Mutational analysis of a minibinder designed against Immunity protein 51

The starting design is a 79-residue helical minibinder that rests its first and third helices against strands and loops of Immunity protein 51 from Methylobacteriaceae. All structures and binding outcomes described here are predicted, and none has been measured.

Target sequence: MAAGPSTDRETYAPFILGRSLLLVDPGLTAKAGIFRRRTGWIGNGYDWQSVATTVLTMRHPDMSGRIAFDSSADMFVARGDPADLIILAGAMRTAYHDDGLLTDVLSRAVLD

Starting design: SEEFEEALEELREMVREARDLVVDFLQGEDVDIEEVEEQLEEIADFYDYLVDEFPGDKEQFDDLGESREKLFDILAENQ

A model of the two together, with the target as the first chain:
Amino acid sequence: MAAGPSTDRETYAPFILGRSLLLVDPGLTAKAGIFRRRTGWIGNGYDWQSVATTVLTMRHPDMSGRIAFDSSADMFVARGDPADLIILAGAMRTAYHDDGLLTDVLSRAVLD
Amino acid sequence: SEEFEEALEELREMVREARDLVVDFLQGEDVDIEEVEEQLEEIADFYDYLVDEFPGDKEQFDDLGESREKLFDILAENQ
């Protein structure tokens, strides 16, 4: 199964996977520049929720109805079954660290 | 007003500090949970103070009250 706490810190960084999936500053706003290339996006917690919604629709449509979001301006929060959150965490980490992928996801996303 | 802006910045700082501790806890650091809970209560109290003192400005700090509630829930869920 998943490795211990130190592996969890690094595996999904900067997302924090516990009973929910969390993104907060400084990781939250570090990518604001990519969001701001598009009118109406600022890279806040709601915007990262839109990224997550788009990723689920694109790659994991069966999961999209099982993930519940609870984000605010200063944090992204996703709740769901542990196995689903692991899949989401991996997808979000991949988008976070690949500017081309993040840009493509945002081109498909609906502004919240 | 200058008084409101100072109070708003203080509330932001309180939320940021509590958030950092909750994150430390989630990442396996040895965090005094009782102290974090006390800080979250202080945030709730200060939020209520701002509602009473600056009711016309509530939209400018409602998000901080929401953040406090989410941090409290996240801390509770992971214990």

On binder helix 1, Val23 and Leu26 meet target Ile16, Gln27 engages target Arg9, and Arg19 reaches target Val24 and Asp74. On helix 3, Leu71 and Ile74 cover target Met75 and Leu22, Ser67 hydrogen-bonds to target Asp74, and Lys70 and Glu77 form salt bridges with target Asp70 and Arg79. Each variant is made from the incumbent, the best binder design so far.

Glu77Leu, on helix 3, is predicted to be deleterious. The leucine lies against target Arg19 but cannot replace the salt bridge to target Arg79, suggesting that this basic patch prefers an acidic partner. The starting design remains the incumbent.

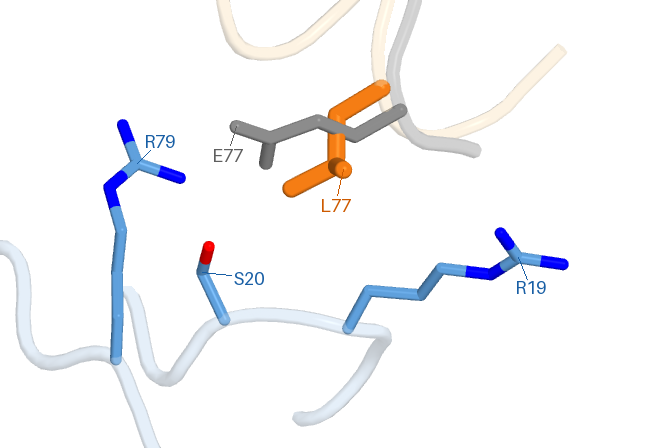
Glu77Leu beside target Arg19, Ser20 and Arg79, with the old side chain gray, the new one orange and target residues blue. Here and below, any dashes link polar atoms that lie close in one sampled model; the discussion ignores those that don't recur across predictions.

With Leu26Ile, on helix 1, the modelled interaction gets stronger. Both isomers contact target Ile16, but binder Gln27 now touches it too, and binder Glu66 meets target Ser72. The differently branched side chain may seat the helix better. This variant becomes the incumbent.

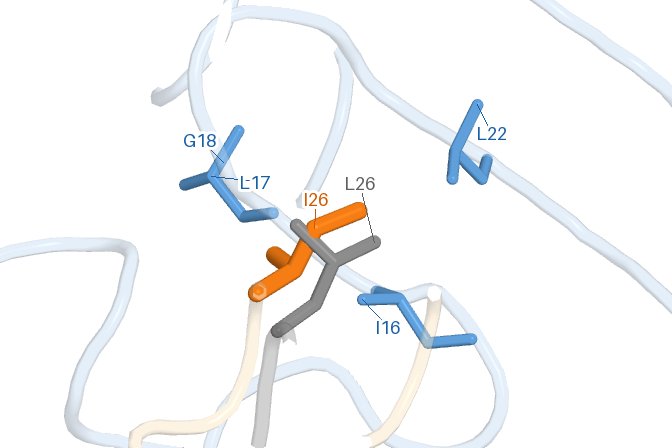
Leu26Ile with target Ile16, Leu17, Gly18 and Leu22.

Ile26Val, Gln27Phe and Ile74Glu together give a predicted loss. Val26 and Phe27 keep their predecessors' partners. Glu74 still touches target Leu22 and adds a hydrogen bond to target Ser20 and a salt bridge to target Arg79. Placing a charge against leucine may cost more than these bonds return, although this variant isolates no mutation. None is retained.

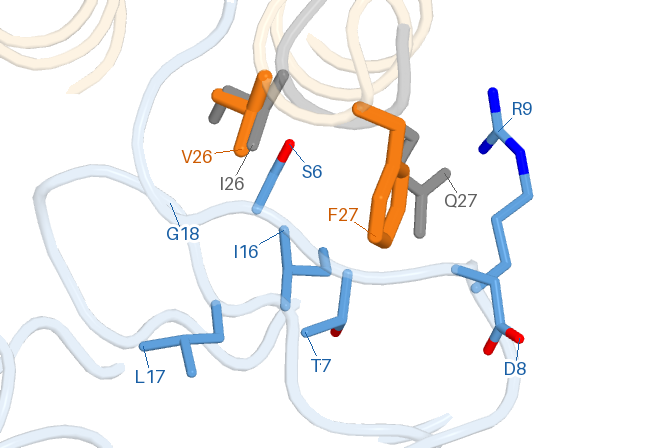
Gln27Phe and Ile26Val near target Arg9 and Ile16.

The combination of Gln27Tyr, Asp63Glu and Glu66Lys is predicted to be beneficial. Tyr27 extends the contact with target Arg9 and Ile16 to Asp8. On helix 3, where Asp63 only grazed target Ala73, the longer Glu63 hydrogen-bonds to that residue's backbone and to target Tyr46. Lys66 also bonds to Tyr46, replacing a contact with target Ser72, and binder Asp24 pairs with target Arg9. Greater reach plausibly helps, but the credit cannot be divided. All three mutations are carried forward.

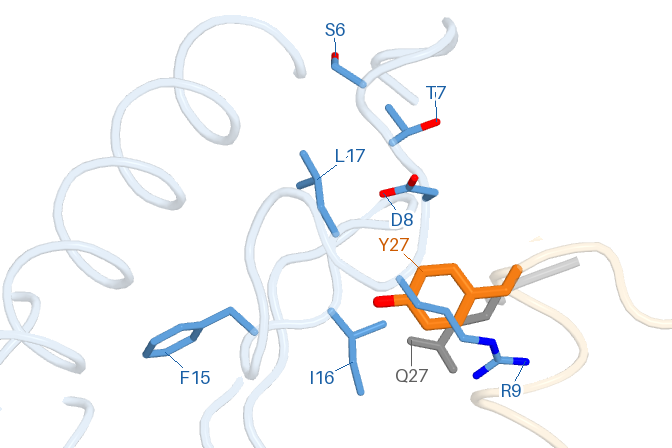
Gln27Tyr with target Asp8, Arg9 and Ile16.

When Ser67Thr and Asn78Glu are added to helix 3, predicted affinity increases. Threonine preserves the hydrogen bonds to target Ser72 and Asp74. Glu78 keeps the bond to the backbone of target Arg19 and also meets target Gly18. Binder Lys70 and Ile74 gain contact with target Met75, while Lys66 releases target Tyr46. Closer packing or an extra acid near the basic loop could be responsible. The pair joins the incumbent.

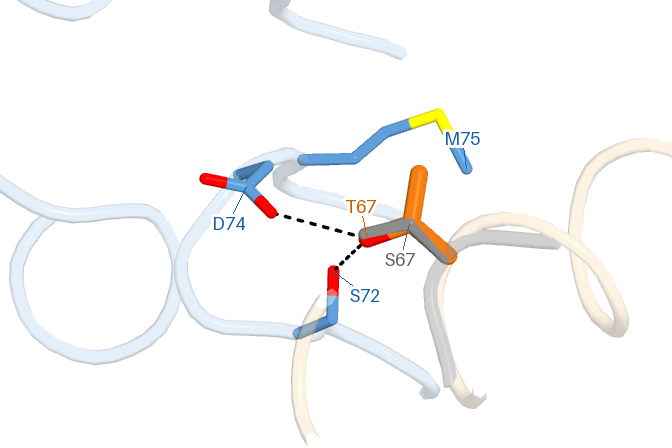
Ser67Thr beside target Ser72, Asp74 and Met75.

Lys70Tyr is predicted to be neutral and is not adopted. The ring stays against target Asp70, Ser71 and Met75 but gives up the lysine's salt bridge and backbone hydrogen bond to Asp70. That charge pair appears dispensable when another large side chain covers the site.

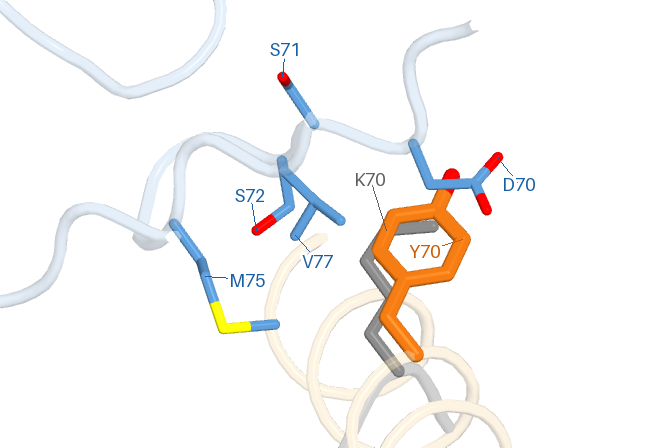
Lys70Tyr with target Asp70, Ser71, Ser72 and Met75.

Leu71Phe with Glu78Arg produces a large predicted loss. Phe71 still meets target Met75, but Arg78 has no lasting contact with the target, and binder Thr67 and Ile74 lose contacts as well. Repulsion from target Arg19, crowding by the ring, or both could unsettle helix 3. The incumbent stands.

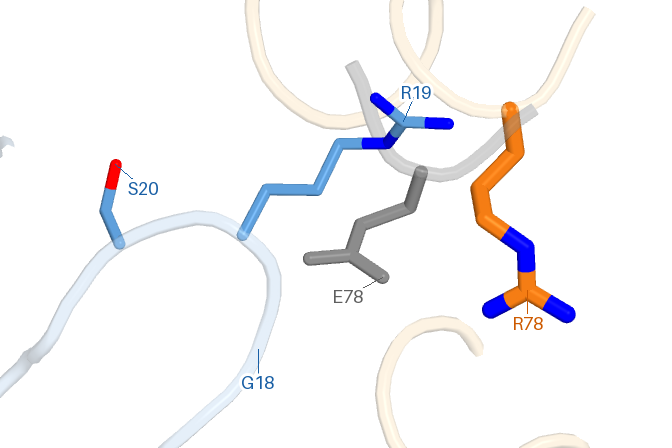
Glu78Arg near target Gly18, Arg19 and Ser20.

For Thr67Ile, the predicted effect is negative. Isoleucine rests against target Asp74 and Met75 but lacks the hydroxyl that bonded to target Ser72 and Asp74. Nonpolar contact seems a poor substitute at this polar loop, so threonine stays.

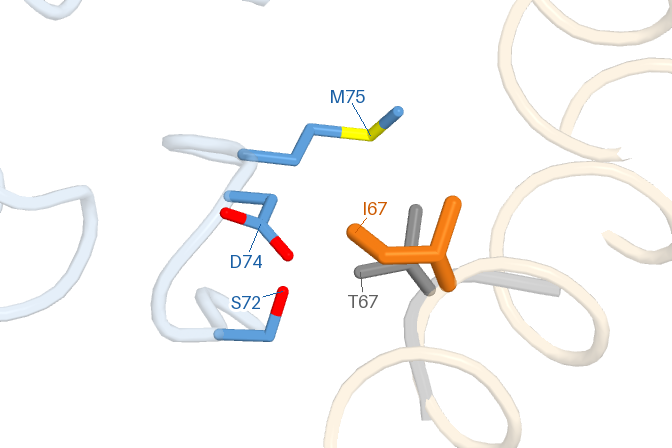
Thr67Ile with target Ser72, Asp74 and Met75.

Arg19Tyr, Leu64Glu and Glu78Pro make the modelled interaction much weaker. Binder Tyr19 keeps target Val24 but loses Asp25, which the arginine contacts in the incumbent. Glu64 brings a negative charge close to target Asp74, which leucine only brushed. Pro78 retains just a backbone hydrogen bond to target Arg19. Charge repulsion and lost packing are both plausible causes, and the set is discarded.

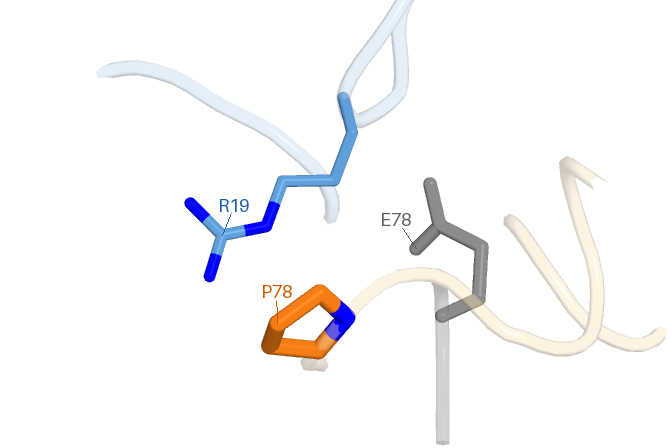
Glu78Pro beside target Arg19, with the old binder laid onto the new pose.

With Leu71Trp, predicted affinity decreases. The indole reaches beyond target Met75 to Leu22 and Val24, yet binder Glu63 loses target Tyr46 and binder Thr67 loses its bond to target Ser72. The added bulk probably shifts the helix away from these polar partners. Leucine is retained.

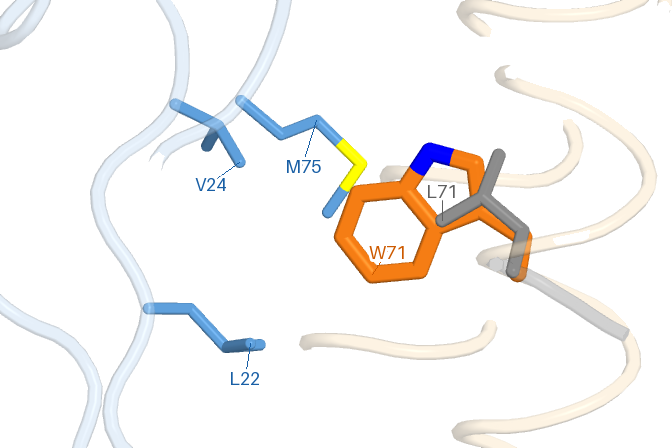
Leu71Trp among target Leu22, Val24 and Met75.

Ile74Val and Glu77Asp leave predicted affinity about the same, and the incumbent is kept. Val74 holds target Leu22 but not Met75, while Asp77 keeps the salt bridge to target Arg79 without touching target Arg19 or Ser20. Together with Glu77Leu, this suggests that charge matters more than length at position 77.

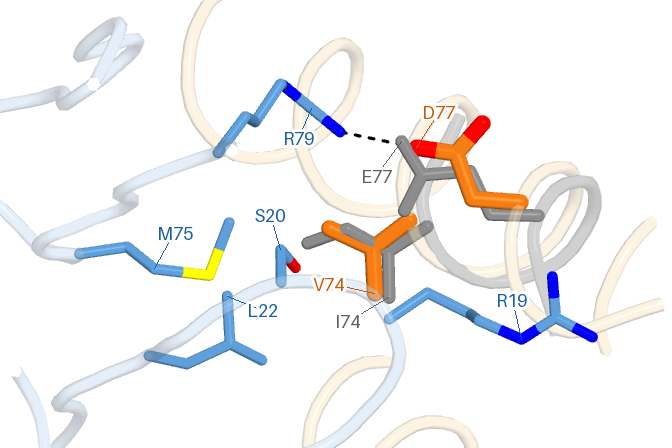
Ile74Val and Glu77Asp with target Leu22, Met75 and Arg79.

Lys70Arg brings neither a predicted gain nor a loss. Arginine reproduces the salt bridge and backbone hydrogen bond to target Asp70 and the contact with target Met75, apparently enough to do without target Ser71 and Ser72. Lysine remains in place.

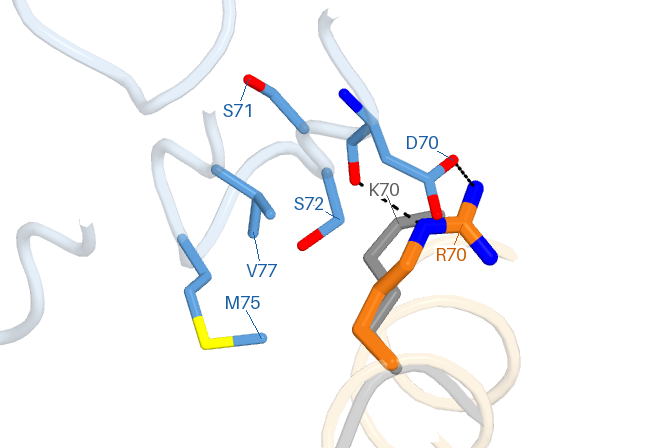
Lys70Arg beside target Asp70, Ser71, Ser72 and Met75.

On its own, Arg19Tyr is predicted to be neutral and is set aside. Here the tyrosine maintains both the contact with target Val24 and the hydrogen bond to the backbone of target Asp25. The earlier large predicted loss therefore more likely involves Leu64Glu, Glu78Pro or both.

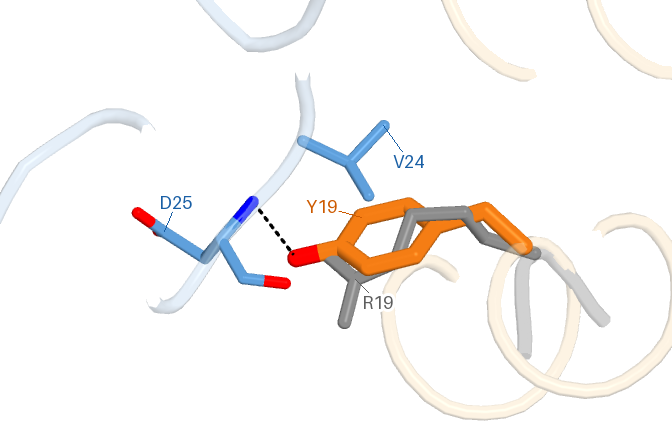
Binder Arg19Tyr with target Val24 and Asp25.

Leu8Ile leaves the modelled interaction essentially unchanged. Neither residue makes a persistent target contact from this early part of helix 1, and the mutation is not kept.

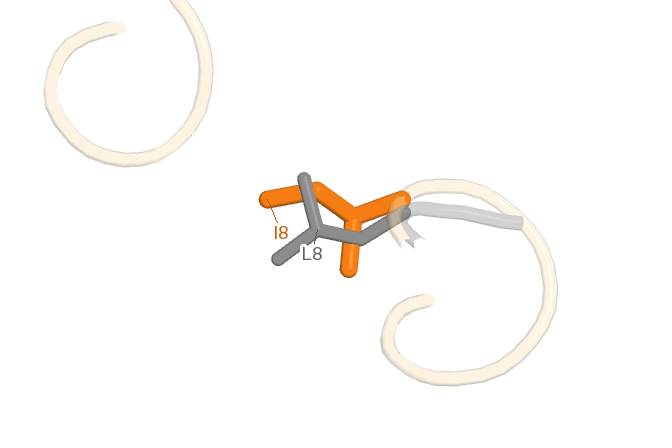
Leu8Ile, with no target residue close enough to be drawn.

With Ile26Val alone, predicted affinity holds roughly steady, and isoleucine is retained. Valine branches at the same carbon and, though smaller, still contacts target Ile16 from helix 1. The predicted loss in the earlier variant containing Ile26Val thus probably stems from Gln27Phe, Ile74Glu or both, although the incumbent has since changed.

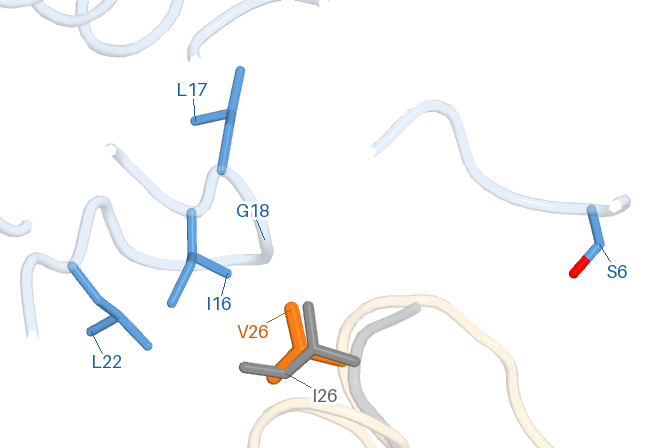
Ile26Val with target Ile16, Leu17, Gly18 and Leu22.

For Ile33Val with Gly56Glu, the predicted effect is negligible. These positions, in helix 2 and a loop respectively, stay out of the interface before and after mutation. The incumbent is unchanged.

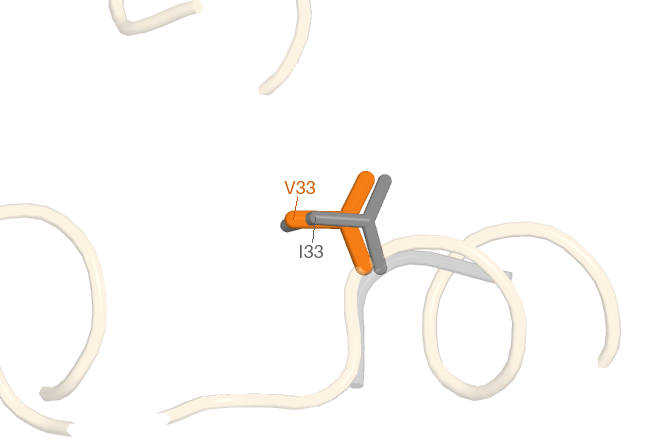
Ile33Val, with no target residue within drawing range.

Asp73Ser, on helix 3, is predicted to be neutral. It removes a negative charge near target Asp70 and adds a hydrogen bond to target Arg79. Both changes look favorable, so the contacts do not explain the result. Aspartate stays.

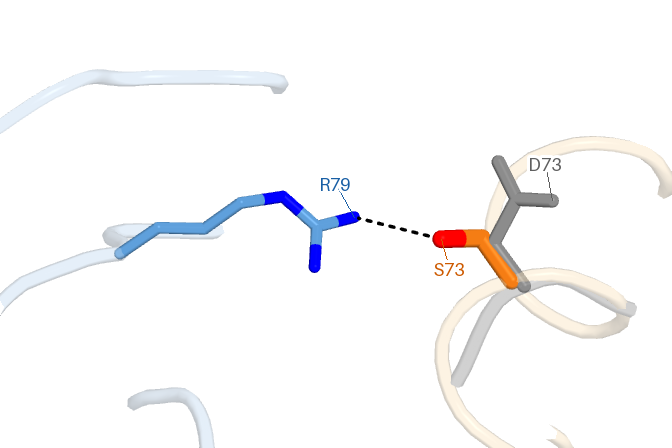
Asp73Ser beside target Arg79.

Thr67Tyr weakens the modelled interaction and is rejected. The ring lies against target Asp74 and Met75, but the threonine's hydrogen bonds disappear and binder Glu63 parts from target Tyr46. Taken with Thr67Ile, this suggests that the site needs a hydroxyl held close to the backbone.

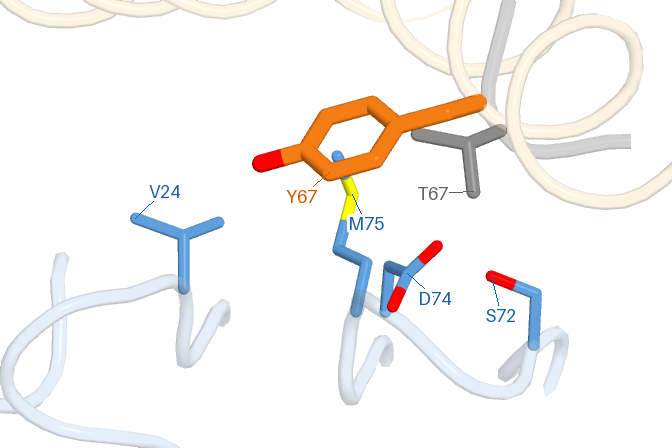
Thr67Tyr with target Val24, Ser72, Asp74 and Met75.

Glu63Pro with Leu64Thr gives a predicted loss. Pro63 forfeits the hydrogen bonds to target Tyr46 and Ala73, and binder Thr67 loses its bonds too. Thr64, like leucine, only skims target Asp74. Proline, which has no polar side chain and can distort a helix, is the likelier cause, though it is not tested alone. Neither mutation is kept.

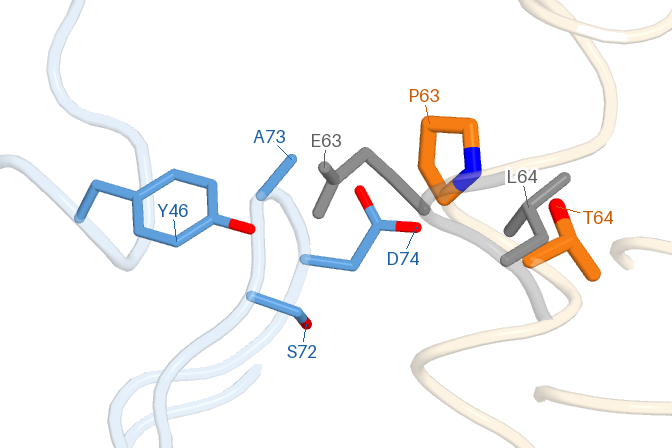
Glu63Pro and Leu64Thr near target Tyr46, Ser72, Ala73 and Asp74.

The best design overall carries Leu26Ile, Gln27Tyr, Asp63Glu, Glu66Lys, Ser67Thr and Asn78Glu. It shows a large predicted gain over the starting design, and its interface is modelled with confidence.

Final design: SEEFEEALEELREMVREARDLVVDFIYGEDVDIEEVEEQLEEIADFYDYLVDEFPGDKEQFDELGKTREKLFDILAEEQ

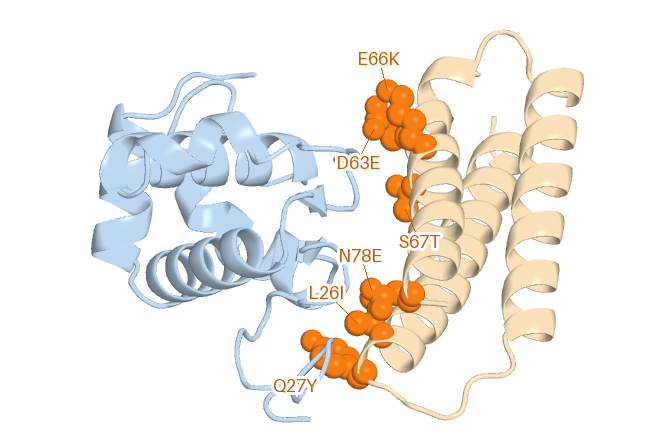
The whole final complex, with the target pale blue, the binder pale orange and side chains that differ from the start as orange spheres.

Against this target, the predictions favor moderately sized hydrophobic residues flanked by well-placed polar groups. On binder helix 1, this means aliphatic residues at 23 and 26 over target Ile16, preferably isoleucine or valine at 26. Tyr27, beside target Arg9, belongs to a combination predicted to be beneficial, and position 19 accepts arginine or tyrosine.

On binder helix 3, they favor Glu63 reaching target Tyr46 and Ala73, a small hydroxyl-bearing residue at 67 for target Ser72 and Asp74, and Leu71 with isoleucine or valine at 74 over target Met75 and Leu22. Position 70 accepts lysine, arginine or tyrosine, and acids at 77 and 78 suit the patch around target Arg19 and Arg79. The predictions disfavor nonpolar or bulky residues at 67, tryptophan at 71 and loss of the acid at 77. Proline at 63 or 78, glutamate at 64 or 74, phenylalanine at 71 and arginine at 78 also look best avoided, though each is seen only alongside other mutations.